The surface covered by this antibody Fv lay across helices and neighbouring loops of the 16S rRNA aminocarboxypropyltransferase from a Candidatus Bathyarchaeota archaeon, and it mixed charged side chains with aromatic and aliphatic ones. All structures and outcomes described here were computed, and no affinity was measured.

Target sequence: MKLYIWHLKQCDPSKCTGLKLGRKGFASLIYSRHQIPKGSILLNPLALEVLSPIDRFQAEKGGLLVLDCSWERVEESFHVKIPALNRCLPYLVAANPTNYGKPTKLSSAEAMAAALYILGFYDAARRILSIFKWGPTFLDLNREALDSYSRAQSSVQVLEAQRLFMPERNNRYSESET

Starting design: VH: EVQLVESGGGLVQPKGSLKLSCAASGFTFDVLYMNWVRQAPGKGLEWVARIESYSRGYVTYYADSVKDRFTISRDDSQSMLYLQMNNLKTEDTAMYYCVRTFRPYWGQGTSVTVSS VL: DIQMTQSPASLSASVGETVTITCRASGNVRLLLAWFQQKQGKSPQLLVYNANMLKDGVPSRFSGSGSGTQYSLKINSLQPEDFGSYYCQHYLNVPLTFGGGTKLEIK

The two are predicted to dock like this:
């Protein structure tokens, strides 16, 4: 399957795990909208539809694309309509040192590995993470969640599955306490 | 509400057999790994056995102290975990807990006493 | 097999004090470590999982930290209900192993 990193040159190169994937030959770097493969799957945290195993055939045909920029600038980056199928990832916990333990604060490498795993490409997910010291930890932290998502039969089933793995109530001012 | 309710404990003679059960509710049982953990009177905690999820092929693991005597199993359609204990020894005397590893949750335990 | 070495084995402290319990793993457990509290006659109760994630409903005076082979549970401003036994456990791979426990007693 073809893997792409859309690099906007707006992030700190030392923190851009997508650049490392490109330099190590795991993914092709693209720099502009015109290079986006038609029919690819774009991992977009703002997307309304969650990635599920039913996206596997589309990903095999068009490839998997991850945007390599600061998440603080994600809204600015997605103002323009992009000719790709947009998908968000379900609940997962970051293992990278900057965002360890934080939900949804995945590096580009973690996002790509999660997508590969959910789509059933387990060995590919392990290989791209292996170049990071913290990489194997991402799969260990999310083991049961990723297994559950990869066995789902629709995006709706992925959303149902993620509820178990999300914090039950992470509101410090919960009504049950007051 | 997550619940794990163990049953099937009791008094049994050495070399006897006993089957423990654990009824799970309030969560999606079939996607999680399940374990038995025991605690002998006045002692620390000892892991006994694990069974992986359906997606992992129900692979089982055992502590060396119970290997070839105990069998862990599960029935995902009924959300049940089991521990078949054969050839029981006095050192198997303990409180046995059904344990979910993910964001760990412990049942209240079932007591097993092996004595003549 | 990964062995967990927990220290101290017992600890005396007064209400309002801050205490720290440590666990050392014989191999890297990759943050897959939990802390439990056990009151006499009761089942163990989860405090912290994945090294530093506080279980919902556990008071914020509890915190976990560490990485690799070294992990700690810190209890700020001890309350009367905090006395009991504490255990660490790793769950990276089988066998799952526990620390030997720490008995926290009133001074």

Residues were numbered sequentially along each chain, not by an antibody convention. In the starting model, the heavy chain covered target residues from R143 to R151 and from L164 to M166, while the light chain lay chiefly over Y100, G101, D140 and L141. Each mutant was made from, and compared with, the best design so far, termed the reference.

## Mutant 1

Heavy-chain S to T at position 55 and F to Y at position 102, with light-chain D to S at position 56, were together predicted to be neutral for binding. Heavy-chain T55 reached target D147 as well as R151, and Y102 added a hydrogen bond to the backbone of target F165. Light-chain S56 removed a negative charge near target E168. These apparently favourable changes brought no net gain and were not retained.

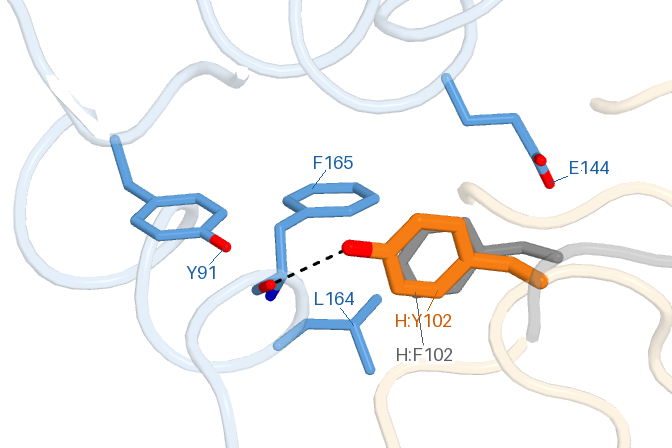
Heavy-chain F to Y at position 102 near target E144, L164 and F165, with the old side chain gray, the new one orange and target residues blue. Each close-up shows one of several predicted models, with close polar atoms joined by dashes; the discussion ignores those that don't recur across predictions.

## Mutant 2

In predicted binding, the mutant with light-chain M to Y at position 53 was unchanged. Methionine had rested against target G101; tyrosine also reached V93 and Y173 and hydrogen-bonded to the backbone of G101 and K102. Elsewhere, the backbone of light-chain L92 lost its hydrogen bond to target R143. The broader footprint gave no advantage, and methionine stayed.

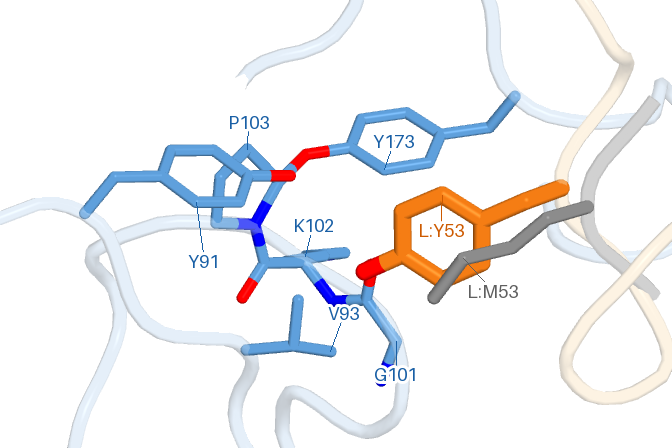
Light-chain M to Y at position 53, with target V93, G101, K102 and Y173.

## Mutant 3

When light-chain N to M at position 50 was introduced, predicted affinity fell sharply. Asparagine had lain against target L141, with its backbone hydrogen-bonded to Y100. The mutant could not be placed reliably on the target, so its contacts were unknown. The longer methionine may not have fitted this site.

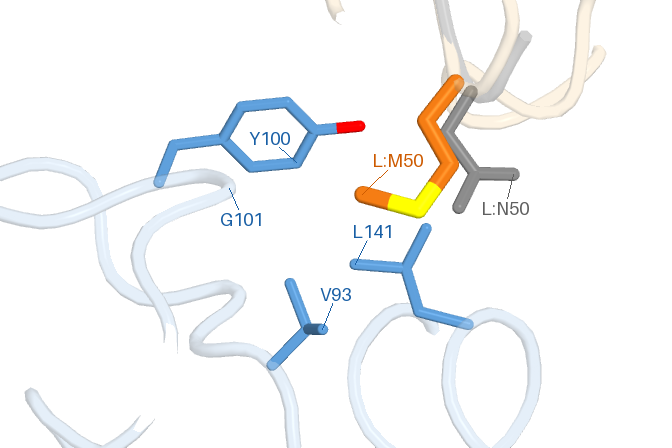
Light-chain N to M at position 50, with target Y100 and L141.

## Mutant 4

With heavy-chain F to A at position 27 and L to E at position 32, plus light-chain L to A at position 31, modelled binding was far weaker than for the reference. Heavy-chain F27 had grazed target L164, heavy-chain L32 had sat against E144, L164 and F165, and light-chain L31 had met Y100. No dependable complex emerged. A carboxylate facing an acidic and hydrophobic patch was a plausible cause, although that substitution was not isolated.

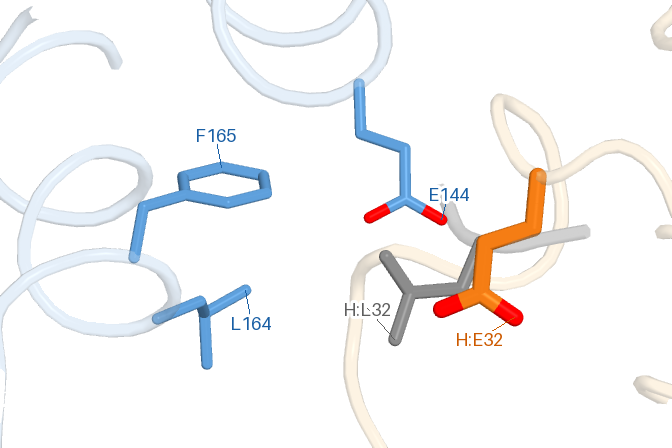
Heavy-chain L to E at position 32, with target E144, L164 and F165.

## Mutant 5

Heavy-chain F to L at position 29 was predicted to benefit binding, and the mutant became the reference. Neither residue made lasting contact with the target. However, heavy-chain R56 gained a hydrogen bond to target Y117 and contact with R143, while light-chain L92 lost its backbone bond to R143. The effect was presumably indirect, perhaps through a shift in the heavy-chain loops.

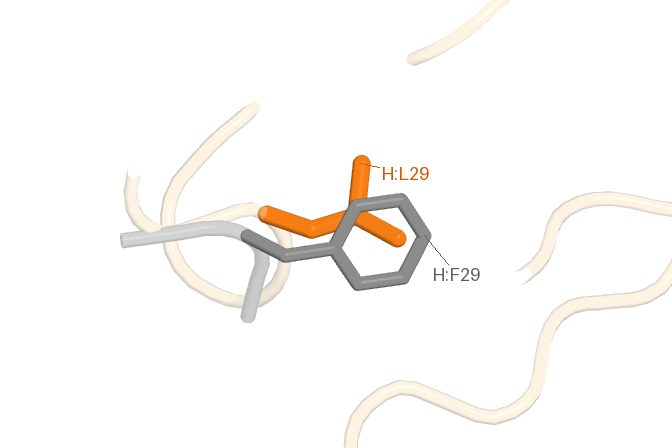
Heavy-chain F to L at position 29, with no target residue near enough to show.

## Mutant 6

Computed binding was essentially unaltered by light-chain L to Y at position 92. Leucine had only brushed target D140 and R143, and tyrosine brushed D140 alone. This side chain appeared peripheral, and leucine was kept.

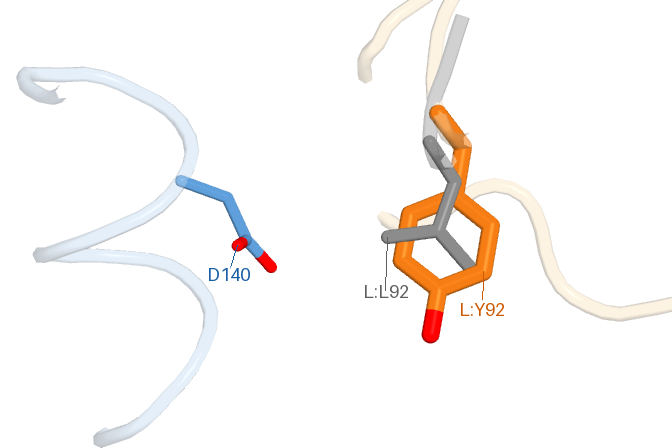
Light-chain L to Y at position 92, with target D140.

## Mutant 7

When heavy-chain Y to W at position 54 and R to N at position 56 were combined with light-chain L to F at position 31, predicted affinity fell. Heavy-chain W54 still touched target R151 but lacked tyrosine's hydrogen bond to it. Heavy-chain N56 hydrogen-bonded to target D147, replacing arginine's salt bridge there and its contacts with Y117 and R143. Light-chain F31 reached target T137 as well as Y100. The lost polar interactions probably outweighed the gains, though no single substitution could be blamed.

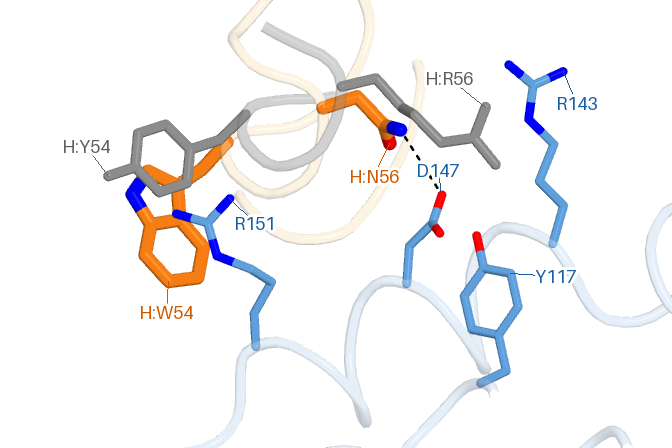
Heavy-chain R to N at position 56 and Y to W at position 54, with target Y117, R143, D147 and R151.

## Mutant 8

With heavy-chain S to I at position 55, predicted binding was stronger than for the reference, and the substitution was carried forward. Serine had contacted only target R151, whereas isoleucine spanned D147 and R151, a helical turn apart. Heavy-chain R103 also gained a hydrogen bond to the backbone of target L164, while heavy-chain Y54 no longer leaned on R151. Threonine had reached the same pair in mutant 1 without a net gain, suggesting that isoleucine's larger nonpolar surface mattered.

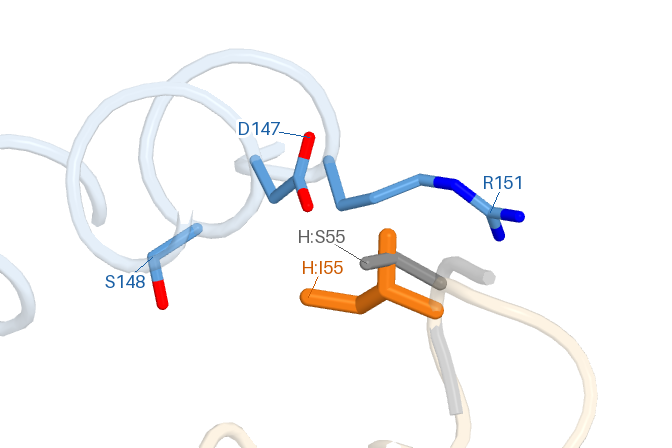
Heavy-chain S to I at position 55, with target D147, S148 and R151.

## Mutant 9

Light-chain L to F at position 31, made alone, was predicted to be neutral and was not adopted. Both side chains lay against target Y100, where an aromatic ring apparently offered little over leucine.

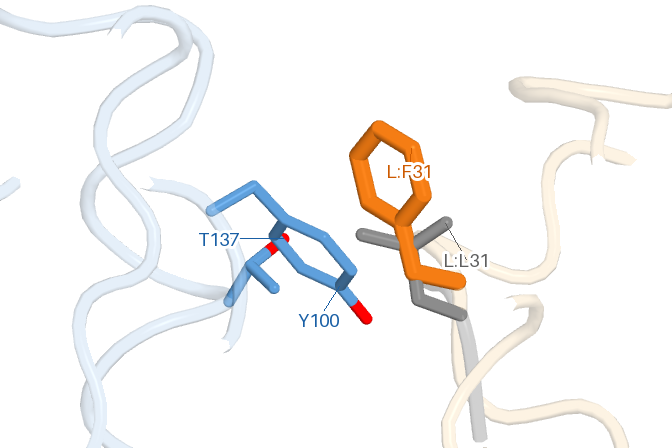
Light-chain L to F at position 31, with target Y100 and T137.

## Mutant 10

The mutant combining heavy-chain T to G at position 101 with light-chain L to F at position 31 and N to R at position 52 was improved in predicted binding and became the reference. Both light-chain positions contacted target Y100 before and after, and heavy-chain position 101 made no persistent contact in either form. Elsewhere, heavy-chain E52 gained a salt bridge with target R143, while the backbone of heavy-chain Y33 lost its hydrogen bond to E144. Since F31 alone had been neutral, the gain probably required the glycine, the arginine or both. Glycine may have let the heavy-chain loops settle differently.

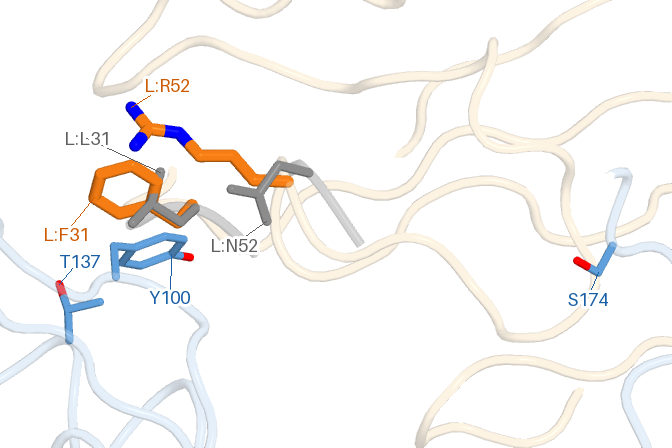
Light-chain N to R at position 52 and L to F at position 31, with target Y100, T137 and S174.

## Mutant 11

When heavy-chain I to S at position 55 and G to T at position 101 were introduced with light-chain L to V at position 33, computed affinity dropped steeply. Heavy-chain S55 kept contact with target R151 but lost D147, and neither of the other positions engaged the target steadily before or after. The salt bridge from heavy-chain E52 to target R143 disappeared, and the bond from heavy-chain Y33 to E144 returned. This reversal of mutant 10 suggested that G101 supported the salt bridge, although the three substitutions were not separated.

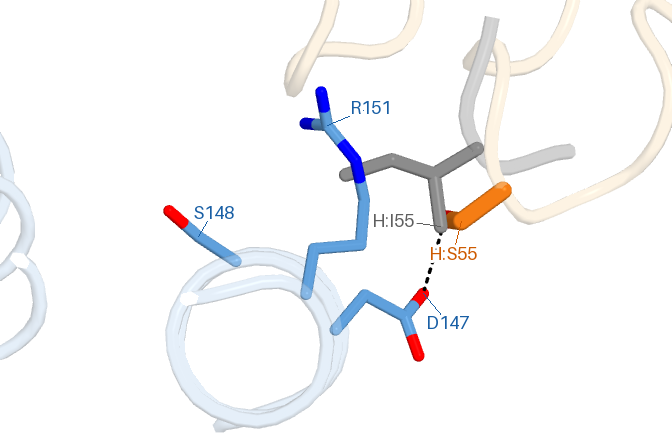
Heavy-chain I to S at position 55, with target D147, S148 and R151.

## Mutant 12

With light-chain K to Q at position 55, modelled binding was about the same as for the reference. Lysine had made only glancing contact with target E168, and glutamine had no regular partner. The charge seemed to contribute little, and the reference stood.

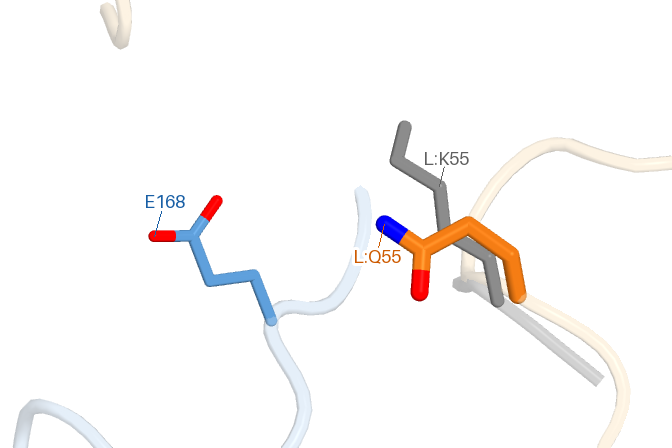
Light-chain K to Q at position 55, with target E168.

## Mutant 13

Light-chain F to G at position 31 was predicted to be neutral for binding. Glycine gave up most of the contact with target Y100, and light-chain N50 lost its backbone hydrogen bond to that residue. Neither interaction therefore appeared essential in this background, which made poor side-chain fit a likelier explanation for mutant 3 than loss of this bond. Phenylalanine remained in the reference.

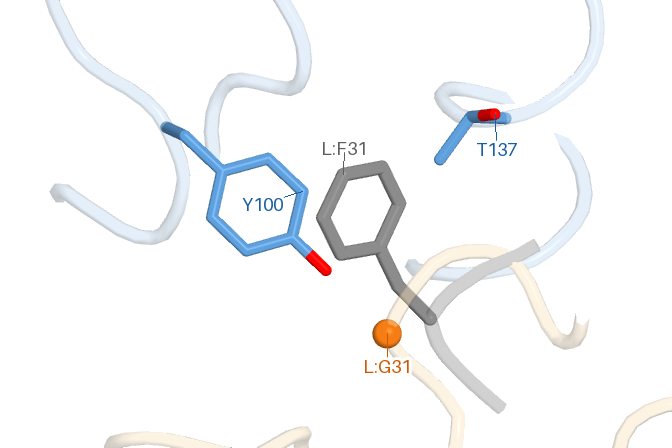
Light-chain F to G at position 31, with target Y100 and T137.

## Mutant 14

The mutant with heavy-chain E to Y at position 52 was severely impaired in predicted binding. Glutamate had formed a salt bridge with target R143, whereas tyrosine found no stable contact. Because heavy-chain R50 and R56 also lay close to R143, the carboxylate probably offset repulsion within this cluster of positive charges, which a bulky neutral ring could not do.

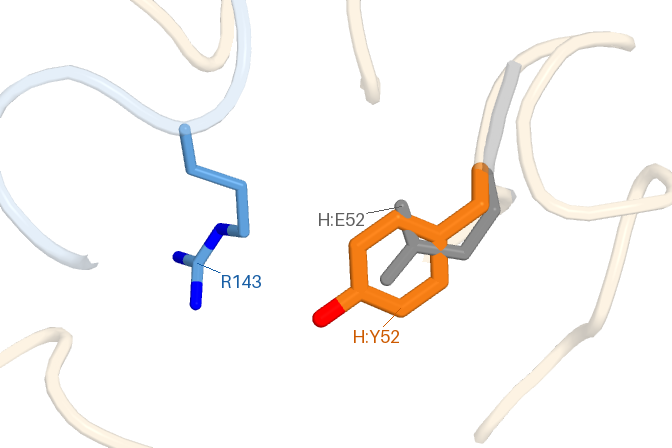
Heavy-chain E to Y at position 52, with target R143.

## Mutant 15

On introduction of heavy-chain R to H at position 56, predicted affinity declined. Histidine stayed against target R143 and hydrogen-bonded to both R143 and D147, but the salt bridge to D147 was gone. As with asparagine in mutant 7, hydrogen bonding seemed a poor replacement for the charge pair, even though it relieved the close approach of two arginines.

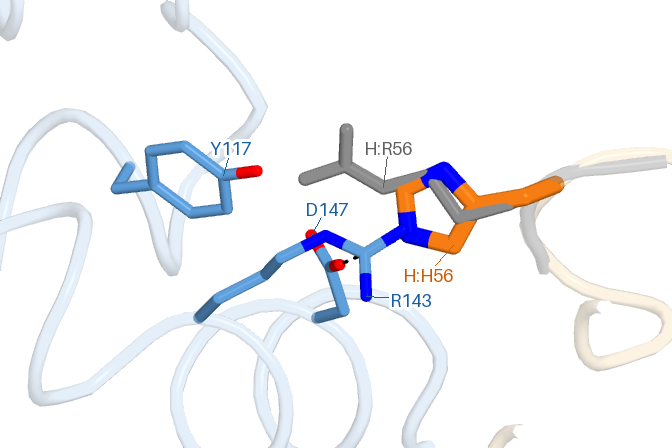
Heavy-chain R to H at position 56, with target Y117, R143 and D147.

## Mutant 16

With heavy-chain F to I at position 27, T to S at position 28 and R to A at position 103, computed binding was weaker than for the reference. Heavy-chain I27 met target L164 more fully than phenylalanine had, while S28 lost a marginal contact there. Alanine made none of arginine's hydrogen bonds to the backbone of target L164, F165 and M166. That loss was the likeliest cause, though it was not tested alone.

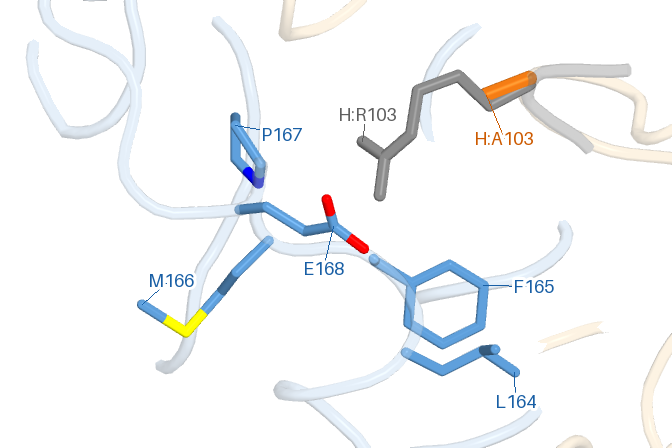
Heavy-chain R to A at position 103, with target L164, F165 and M166.

## The resulting design

The best design was mutant 10, whose interface was modelled with confidence and whose predicted binding was far better than that of the starting design. It carried heavy-chain F to L at position 29, S to I at position 55 and T to G at position 101, with light-chain L to F at position 31 and N to R at position 52.

Final sequence: VH: EVQLVESGGGLVQPKGSLKLSCAASGFTLDVLYMNWVRQAPGKGLEWVARIESYIRGYVTYYADSVKDRFTISRDDSQSMLYLQMNNLKTEDTAMYYCVRGFRPYWGQGTSVTVSS VL: DIQMTQSPASLSASVGETVTITCRASGNVRFLLAWFQQKQGKSPQLLVYNARMLKDGVPSRFSGSGSGTQYSLKINSLQPEDFGSYYCQHYLNVPLTFGGGTKLEIK

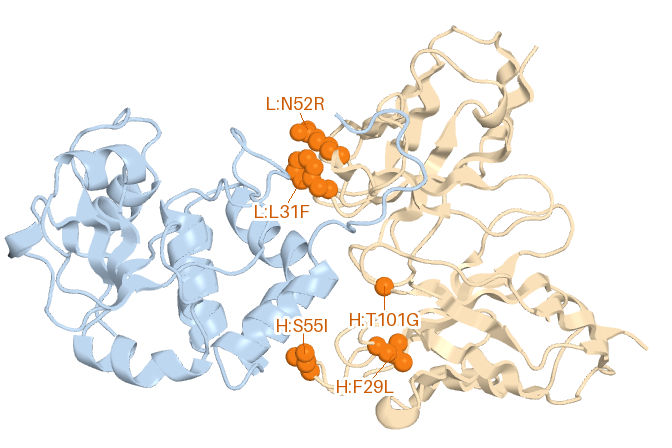
The whole final complex, with the target pale blue, the binder pale orange and side chains that differ from the start as orange spheres.

The predictions favoured a heavy chain matched to the target's charged helix: an acid at position 52 for R143, arginine at 56 for D147, and a nonpolar isoleucine at 55 across D147 and R151. On the evidence of combined substitutions, they also favoured a hydrophobic heavy-chain residue 32 against target L164 and F165, and heavy-chain R103 for the adjoining target backbone. Behind the interface, heavy-chain L29 and possibly G101 appeared to help indirectly.

On the light chain, the models preferred the compact N50 beside target Y100 and L141. Light-chain positions 31, 53, 55 and 92 tolerated the substitutions tried, and the contribution of R52 remained unresolved. The predictions argued against methionine at light-chain position 50, against removing the charges at heavy-chain positions 52 and 56, and, less certainly, against an acid at heavy-chain position 32 or truncation of heavy-chain R103.